The target was a hydrogenase maturation protease from Methanomicrobiales.

Target sequence: MKMLLGIGNTLRRDDGAGNYIAHRMKETDWTAVDCGTVPENFTSVVRRNHPALLVFVDASRMGLSPGEFRRVGKEEIEDVSIGTHSLPLSHLIDFLADAAEEILFIGIEPEIVADGEGLSESVVEGAERLIEMLKKERVFDIEQLSLTRR

Starting nanobody, numbered sequentially along the chain: QVQLVESGGGLVQAGGSLRLSCAASGNISNLNLAGWYRQTPGSQRELVATILARNGRFAGNTNYVDSVKGRFTISGDNAKNTVYLQMSSLKPEDTAVYYCNLKFEDPDYDIDPQYWGQGTQVTVSS

In silico complex, binder last:
């Protein structure tokens, strides 16, 4: 009933955080999928499972300390996105709105986004804290991101 | 199965316009996403534009790479099972082979199946 889609690029250092979390969550009672950079290719598996809770996880520039994570509102996802996307995740969430009872996005702040493999220590530590909250079903205890726009 | 045929490419002068067509044969009732990509020799195929579909009908949500925003428009014709790319204000750097891509929802797959067209050459002379 709980499903996680990890988004990221493992060849861009901390941009692999979502991939890392998805792999770690496969040993839990969550259905976890590593989407790479193309979460839009995984609509069939979401609709087939019809999860009560669908969580997207991606590295996000939120102005926080590296490894910090927040729930991000659908309307703010593109504001904190890293890189160019083939389909804005907010559009994919709208497209999947009838496929899950609740959909959340969690951003995790990177330290290093550059060519190379492997997460920085701060992001591994943050990812592990997020994983523990997910395993304990405490996703709603995660702080909501507050953005102030000029 | 689904077969895709692109057409509408050709040679055009800078500032000109072309409309690419991608006609799909077969059942497209489970179409999720249609898109246009382009590739130059020695480079990876890159996204140009996408349009979301639901139940074989184009939903209207579109996305474009920054270099074509305001110049290109993706659209679909449900009656003809055809996806279009209207290209305006063409520049020499738009020269590439353009490919149509359709992605389908299928409950038998974890990764949504997709189909590519054969490609159509667009050449923009200066």
């Amino acid at each position: 009933m709980k499903m996680l889609l990890g988004i990221g690029n493992t060849l861009r250092r901390d941009d692999g955080a979502g991939n890392y979390i998805a792999h770690r969550m496969k040993e839990t009672d969550w259905t976890a999928v590593d989407c790479g950079t193309v979460p839009e290719n995984f609509t069939s598996v979401v609709r087939r499972n019809h999860p009560a809770l669908l969580v997207f996880v991606d590295a996000s520039r939120m102005g926080l300390s590296p490894g910090e994570f927040r729930r991000v509102g659908k309307e703010e996802i593109e504001d904190v996105s890293i890189g160019t996307h083939s389909l804005p995740l907010s559009h994919l969430i709208d497209f999947l709105a009838d496929a899950a009872e609740e959909i959340l996005f969690i951003g995790i702040e990177p330290e290093i986004v550059a060519d190379g493999e492997g997460l920085s220590e701060s992001v591994v530590e943050g990812a592990e804290r997020l994983i523990e909250m997910l395993k304990k079903e405490r996703v709603f205890d995660i702080e909501q991101l507050s953005l102030t726009r000029r | 199965q689904v077969q895709l045929v692109e057409s509408g490419g050709g040679l055009v002068q800078a500032g000109g316009s072309l409309r690419l067509s991608c006609a799909a044969s077969g059942n497209i009732s489970n179409l999720n996403l249609a898109g246009w990509y382009r590739q130059t020799p020695g480079s990876q195929r890159e996204l140009v534009a996408t349009i979301l579909a639901r139940n074989g009908r184009f939903a209207g949500n579109t996305n474009y790479v920054d270099s074509v925003k305001g110049r290109f428009t993706i659209s679909g014709d449900n009656a003809k099972n055809t996806v279009y790319l209207q290209m305006s204000s063409l520049k020499p750097e738009d020269t590439a082979v353009y490919y149509c891509n359709l992605k389908f929802e299928d409950p038998d797959y974890d990764i949504d199946p997709q189909y590519w067209g054969q490609g159509t050459q667009v050449t923009v002379s200066s």

Nothing was measured in a laboratory, and every structure and outcome here was a computed prediction.

The variant combining Ala53 to Ser in CDR2 with Phe104 to Leu in CDR3 was predicted to fall behind the starting design. Before and after, binder position 53 only grazed target Phe95, and position 104 only grazed target Ser44. Nearby, the binder's Glu105 shifted from target Ser44 toward Thr43. These contacts did not explain the loss, which could not be assigned to either substitution. The starting design remained the running best.

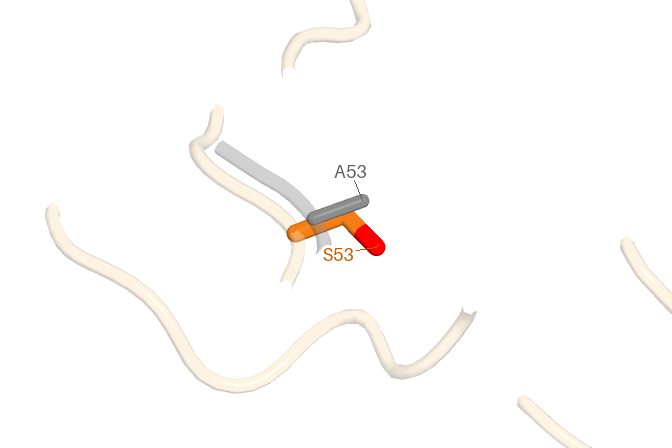
Ala53 to Ser, with the old side chain in gray and the new one in orange; target residues, blue in the close-ups, were too distant to draw here. Here and below, any dashes link polar atoms that lie close in one sampled model; the discussion ignores those that don't recur across predictions.

Following Arg54 to Lys in CDR2, the complex showed impaired binding in the prediction. The arginine had packed against target Phe95 and formed a salt bridge with target Asp98, while lying close to the like charge of target Arg47. Lysine kept the salt bridge but lost the packing. Positive charge alone therefore seemed insufficient, perhaps because arginine's flat guanidinium group suits an aromatic neighbor better than lysine's amine does. Arg54 was retained.

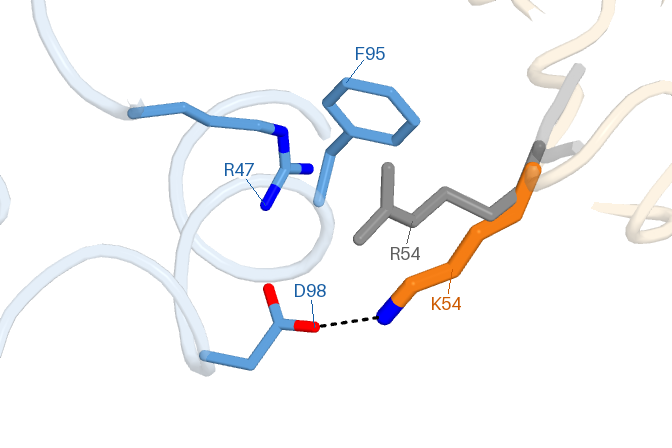
Arg54 to Lys, shown with target Arg47, Phe95 and Asp98.

Phe104 to Tyr with Asp108 to Tyr, both in CDR3, amounted to a large downgrade to predicted binding. The original residues had only brushed target Ser44 and Arg48, respectively. The variant could not be placed on the target with confidence, so there were no reliable new contacts to compare. The added bulk or the lost charge may have disturbed the loop, but neither tyrosine could be singled out, and both were dropped.

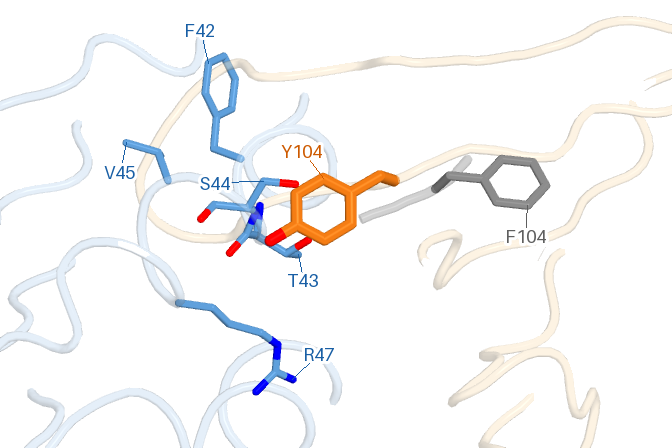
Phe104 to Tyr, laid onto the earlier design's pose, with target Phe42, Thr43, Ser44, Val45 and Arg47.

For Arg54 to Leu, the computed consequence for complex formation was a loss. Leucine made no consistent contact with the target, giving up both the salt bridge to Asp98 and the packing on Phe95. Removing the positive charge near target Arg47 apparently did not compensate. Together with the lysine variant, this suggested that the position benefited from arginine's combination of reach, charge and flat surface. The running best was unchanged.

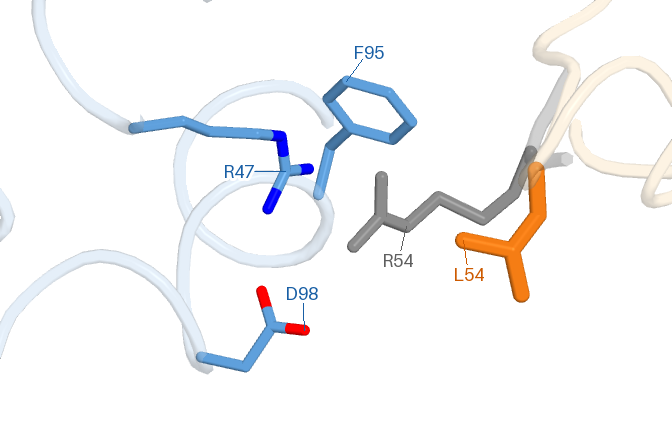
Arg54 to Leu, shown with target Arg47, Phe95 and Asp98.

From Asp112 to Asn in CDR3, no effect on affinity was expected. The aspartate had nestled against target Asn41, Phe42 and Thr43, hydrogen bonding to the side chains and backbones of Thr43 and Ser44, while its own backbone bonded to that of Asn41. Asparagine kept most of this network. It gave up the packing on Phe42 and Thr43 and the bond to the Thr43 backbone, but added a bond to the backbone of target Glu40. The site seemed to need a compact hydrogen-bonding group more than a negative charge. The substitution was not carried forward from this variant.

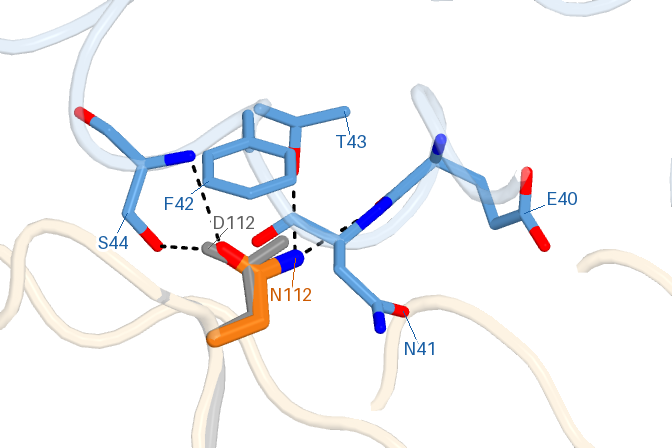
Asp112 to Asn, shown with target residues Glu40 through Ser44.

After Pro107 to Leu in CDR3, the binder was predicted to bind more tightly. Proline had contributed a backbone hydrogen bond to target Arg48. Leucine preserved it and also packed against target Ser44. The binder's Asp110 gained packing on target Val45, while its Glu105 lost packing on Ser44 and Arg47. The gain may have come from better coverage of this helical surface, or from a small adjustment of the loop once the proline ring was gone. This variant became the running best.

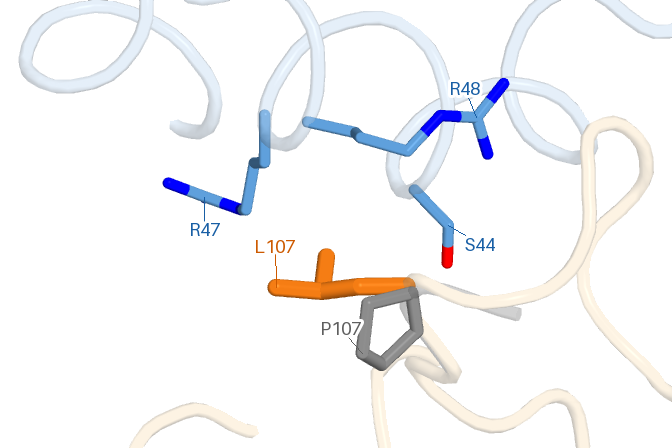
Pro107 to Leu, shown with target Ser44, Arg47 and Arg48.

The variant pairing Asn32 to Phe in CDR1 with Asp112 to Asn came out ahead of the running best in the prediction. Asn32 had hydrogen bonded to target Thr43 and packed on Phe95. Phenylalanine gave up the hydrogen bond and lay against both Phe95 and Glu40, offering a broad nonpolar face to the target's aromatic ring. Asn112 made the same contacts as when introduced alone.

The surroundings shifted too. The binder's Leu33 moved from target Glu40 to Leu87, its Tyr37 gained a hydrogen bond to Ser86, and its Glu105 gained one to Thr43. Binder Arg54 and Lys103 lost their packing on target Phe95 and Asn41, respectively. The earlier neutral result for Asn112 made Phe32 the likelier source of the gain, but Phe32 was never tested alone and the background had changed. Both substitutions were carried forward.

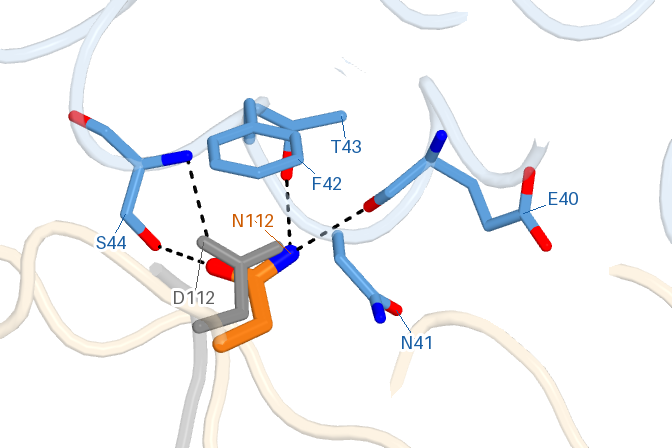
Asp112 to Asn, shown with target Glu40, Asn41, Phe42, Thr43 and Ser44.

Following Asn112 to Gly, the modelled complex showed severely impaired binding. Asparagine had hydrogen bonded to target Glu40, Asn41, Thr43 and Ser44, whereas glycine made only glancing contact with Asn41. Even the bond between the two backbones disappeared, as did a salt bridge from binder Lys103 to target Glu40. Some new packing elsewhere did not make up for this. The side chain at 112 probably anchored this part of CDR3, a job that aspartate or asparagine could do and flexible glycine could not. Asn112 stayed.

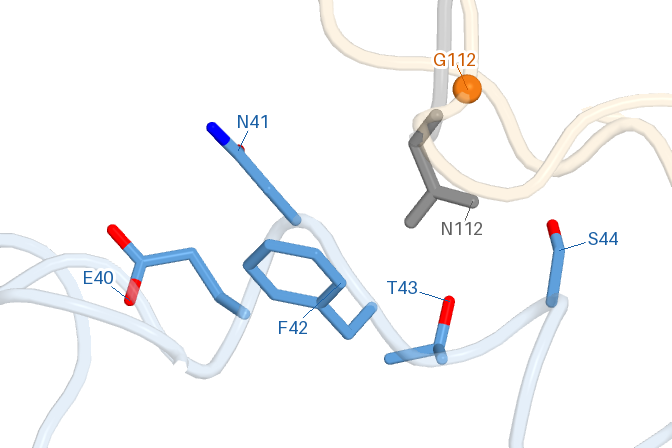
Asn112 to Gly, shown with target residues Glu40 through Ser44.

Glu105 to Gln in CDR3 counted as a downgrade to predicted binding. The glutamate had hydrogen bonded to target Thr43, packed on Arg47 and Phe95, and formed a salt bridge with Arg47. Glutamine kept the Thr43 and Phe95 contacts but met Arg47 with only a neutral hydrogen bond. Since the two side chains are nearly the same shape, the missing charge was the likely cause. The running best kept its glutamate.

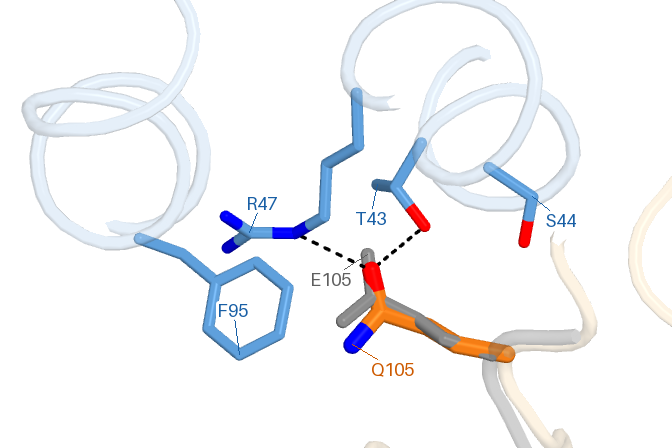
Glu105 to Gln, shown with target Thr43, Ser44, Arg47 and Phe95.

For the reversion of Leu107 to Pro, the computed consequence was no real difference. The packing on target Ser44 disappeared, while the backbone hydrogen bond to target Arg48 survived. Leucine's earlier advantage thus appeared to depend on its background, and it mattered little once the binder had Phe32 and Asn112. Leu107 remained in the running best.

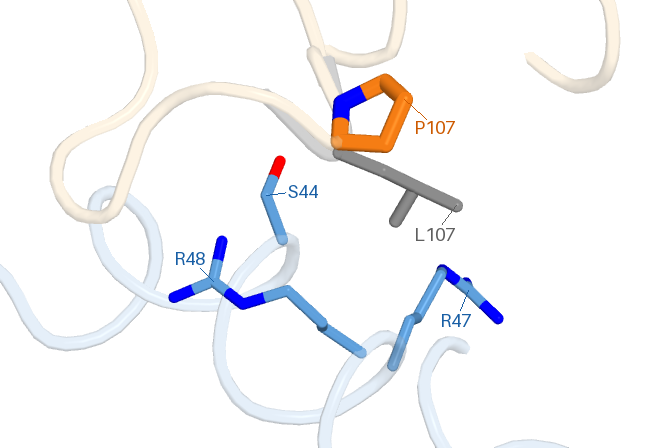
Leu107 to Pro, shown with target Ser44, Arg47 and Arg48.

The expected effect of Glu105 to Asp on affinity was strongly detrimental. Aspartate kept the salt bridge with target Arg47, the hydrogen bond to Thr43 and the packing on Phe95, but no longer packed on Arg47. Along the binder's loop, Asp106 lost its backbone bond to target Ser44 and Leu107 lost its packing there, while Tyr109 gained a backbone bond to that serine. A side chain one carbon shorter may have pulled the loop out of position to reach the same partners. Length seemed to matter as well as charge, and Glu105 was retained.

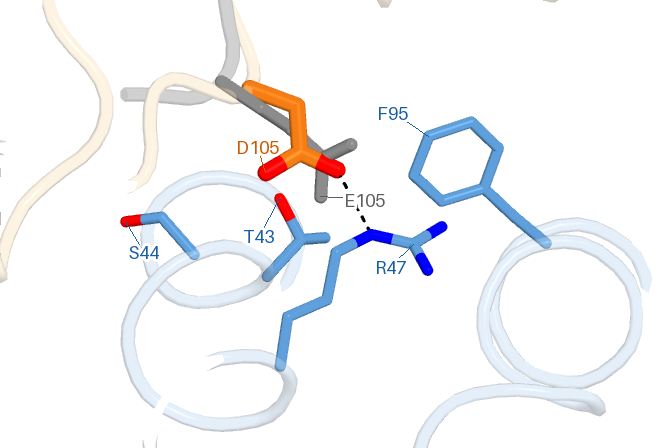
Glu105 to Asp, shown with target Thr43, Ser44, Arg47 and Phe95.

After Thr50 to Ser in CDR2, the binder was expected to bind much as before. Both residues hydrogen bonded to the backbone of target Ser86, which sat in a loop. Serine lost threonine's packing on that residue, and the bond from binder Tyr37 to Ser86 also lapsed. Those two contacts seemed dispensable, although the need for the hydroxyl itself went untested. The running best kept Thr50.

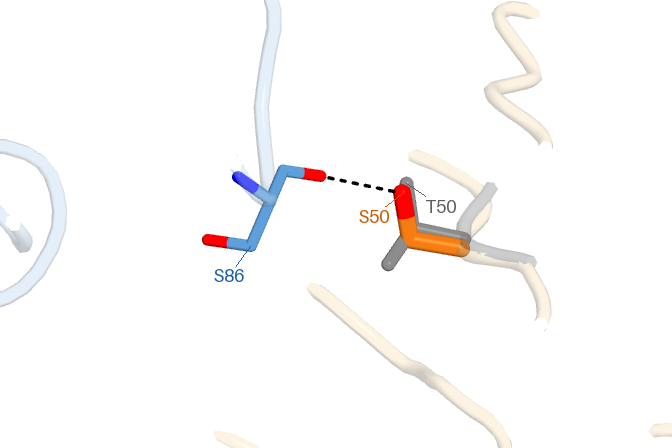
Thr50 to Ser, shown with target Ser86.

The variant with Glu105 to Trp and Leu107 to Val was predicted to land far behind the running best. Tryptophan packed on target Arg47 but lost the salt bridge, the hydrogen bond to Thr43 and the contact with Phe95. Valine kept the backbone bond to target Arg48 and packed on Arg47 and Arg48 instead of Ser44. Binder Tyr37 also let go of target Ser86. The sensitivity of position 105 pointed toward the bulky, uncharged tryptophan, though the pairing left this unproven. Neither substitution was kept.

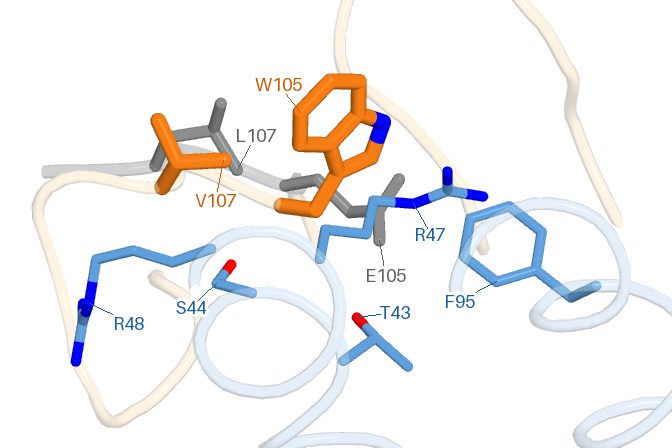
Glu105 to Trp and Leu107 to Val, shown with target Thr43, Ser44, Arg47, Arg48 and Phe95.

Following Glu105 to Asp together with Asp106 to Phe, predicted binding was greatly impaired. Asp105 kept the Arg47 salt bridge and the Thr43 hydrogen bond on the target, but traded packing on Arg47 and Phe95 for contacts with Thr43 and Ser44. Phe106 preserved the backbone bond to target Ser44 and added nothing through its ring, while binder Leu107 again lost its packing. Asp105 alone had already caused a large loss, so the phenylalanine offered no rescue and its own effect remained unclear. Both were discarded.

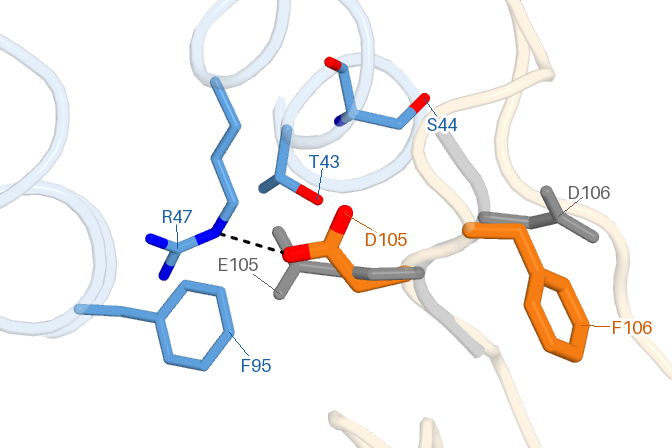
Glu105 to Asp and Asp106 to Phe, shown with target Thr43, Ser44, Arg47 and Phe95.

Ala53 to Lys in CDR2 registered as an upgrade to predicted binding. Like alanine, lysine only skimmed target Phe95, and no contacts changed elsewhere, so the contacts did not explain the gain. Longer-range attraction to this acidic target was one untested possibility. The substitution was carried forward.

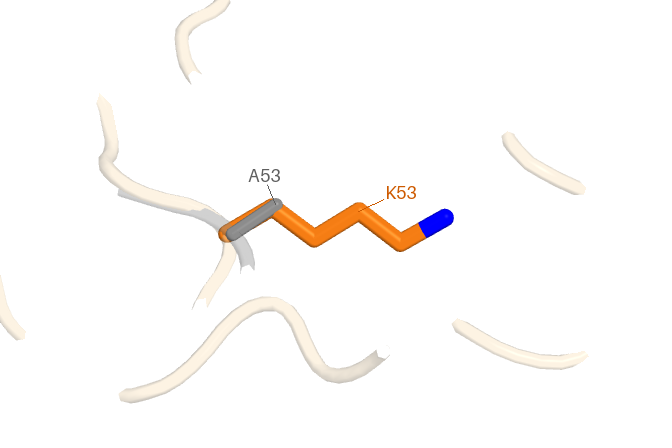
Ala53 to Lys, with no target residue near enough to be drawn.

That variant was the best overall, carrying Asn32 to Phe, Ala53 to Lys, Pro107 to Leu and Asp112 to Asn. It was predicted to bind far better than the starting design, with a confidently modelled interface.

Final sequence: QVQLVESGGGLVQAGGSLRLSCAASGNISNLFLAGWYRQTPGSQRELVATILKRNGRFAGNTNYVDSVKGRFTISGDNAKNTVYLQMSSLKPEDTAVYYCNLKFEDLDYDINPQYWGQGTQVTVSS

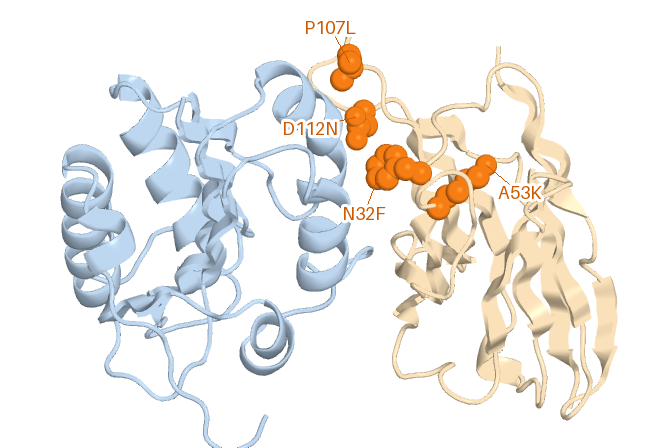
The whole final complex, with the target in pale blue, the binder in pale orange and the side chains that differ from the start as orange spheres.

Overall, the predictions favored a binder whose CDR3 followed the target's helical stretch from Glu40 to Arg48. The clearest preferences were for a compact hydrogen-bonding residue at binder position 112, either asparagine or aspartate, facing target Asn41, Thr43 and Ser44, and for glutamate at 105, with the charge and length to pair with target Arg47. Binder Lys103 and Asp110 added salt bridges to target Glu40 and Arg48, and Ile111 covered target Phe42, though these were never varied.

Around target Phe95, the favored binder had Phe32, Leu52 and Arg54, with lysine at 53 helping for unclear reasons. Its Leu33, Tyr37, Leu47, Thr50 and Asn63 held the target loop from His85 to Pro88. Position 50 accepted either small hydroxyl side chain, and 107 accepted leucine or proline once Phe32 and Asn112 were present. The predictions argued against glycine at 112, shortening or neutralizing Glu105, and lysine or leucine at 54. They also suggested caution with new aromatic residues at CDR3 positions 104 to 108, although those were tested only in paired substitutions.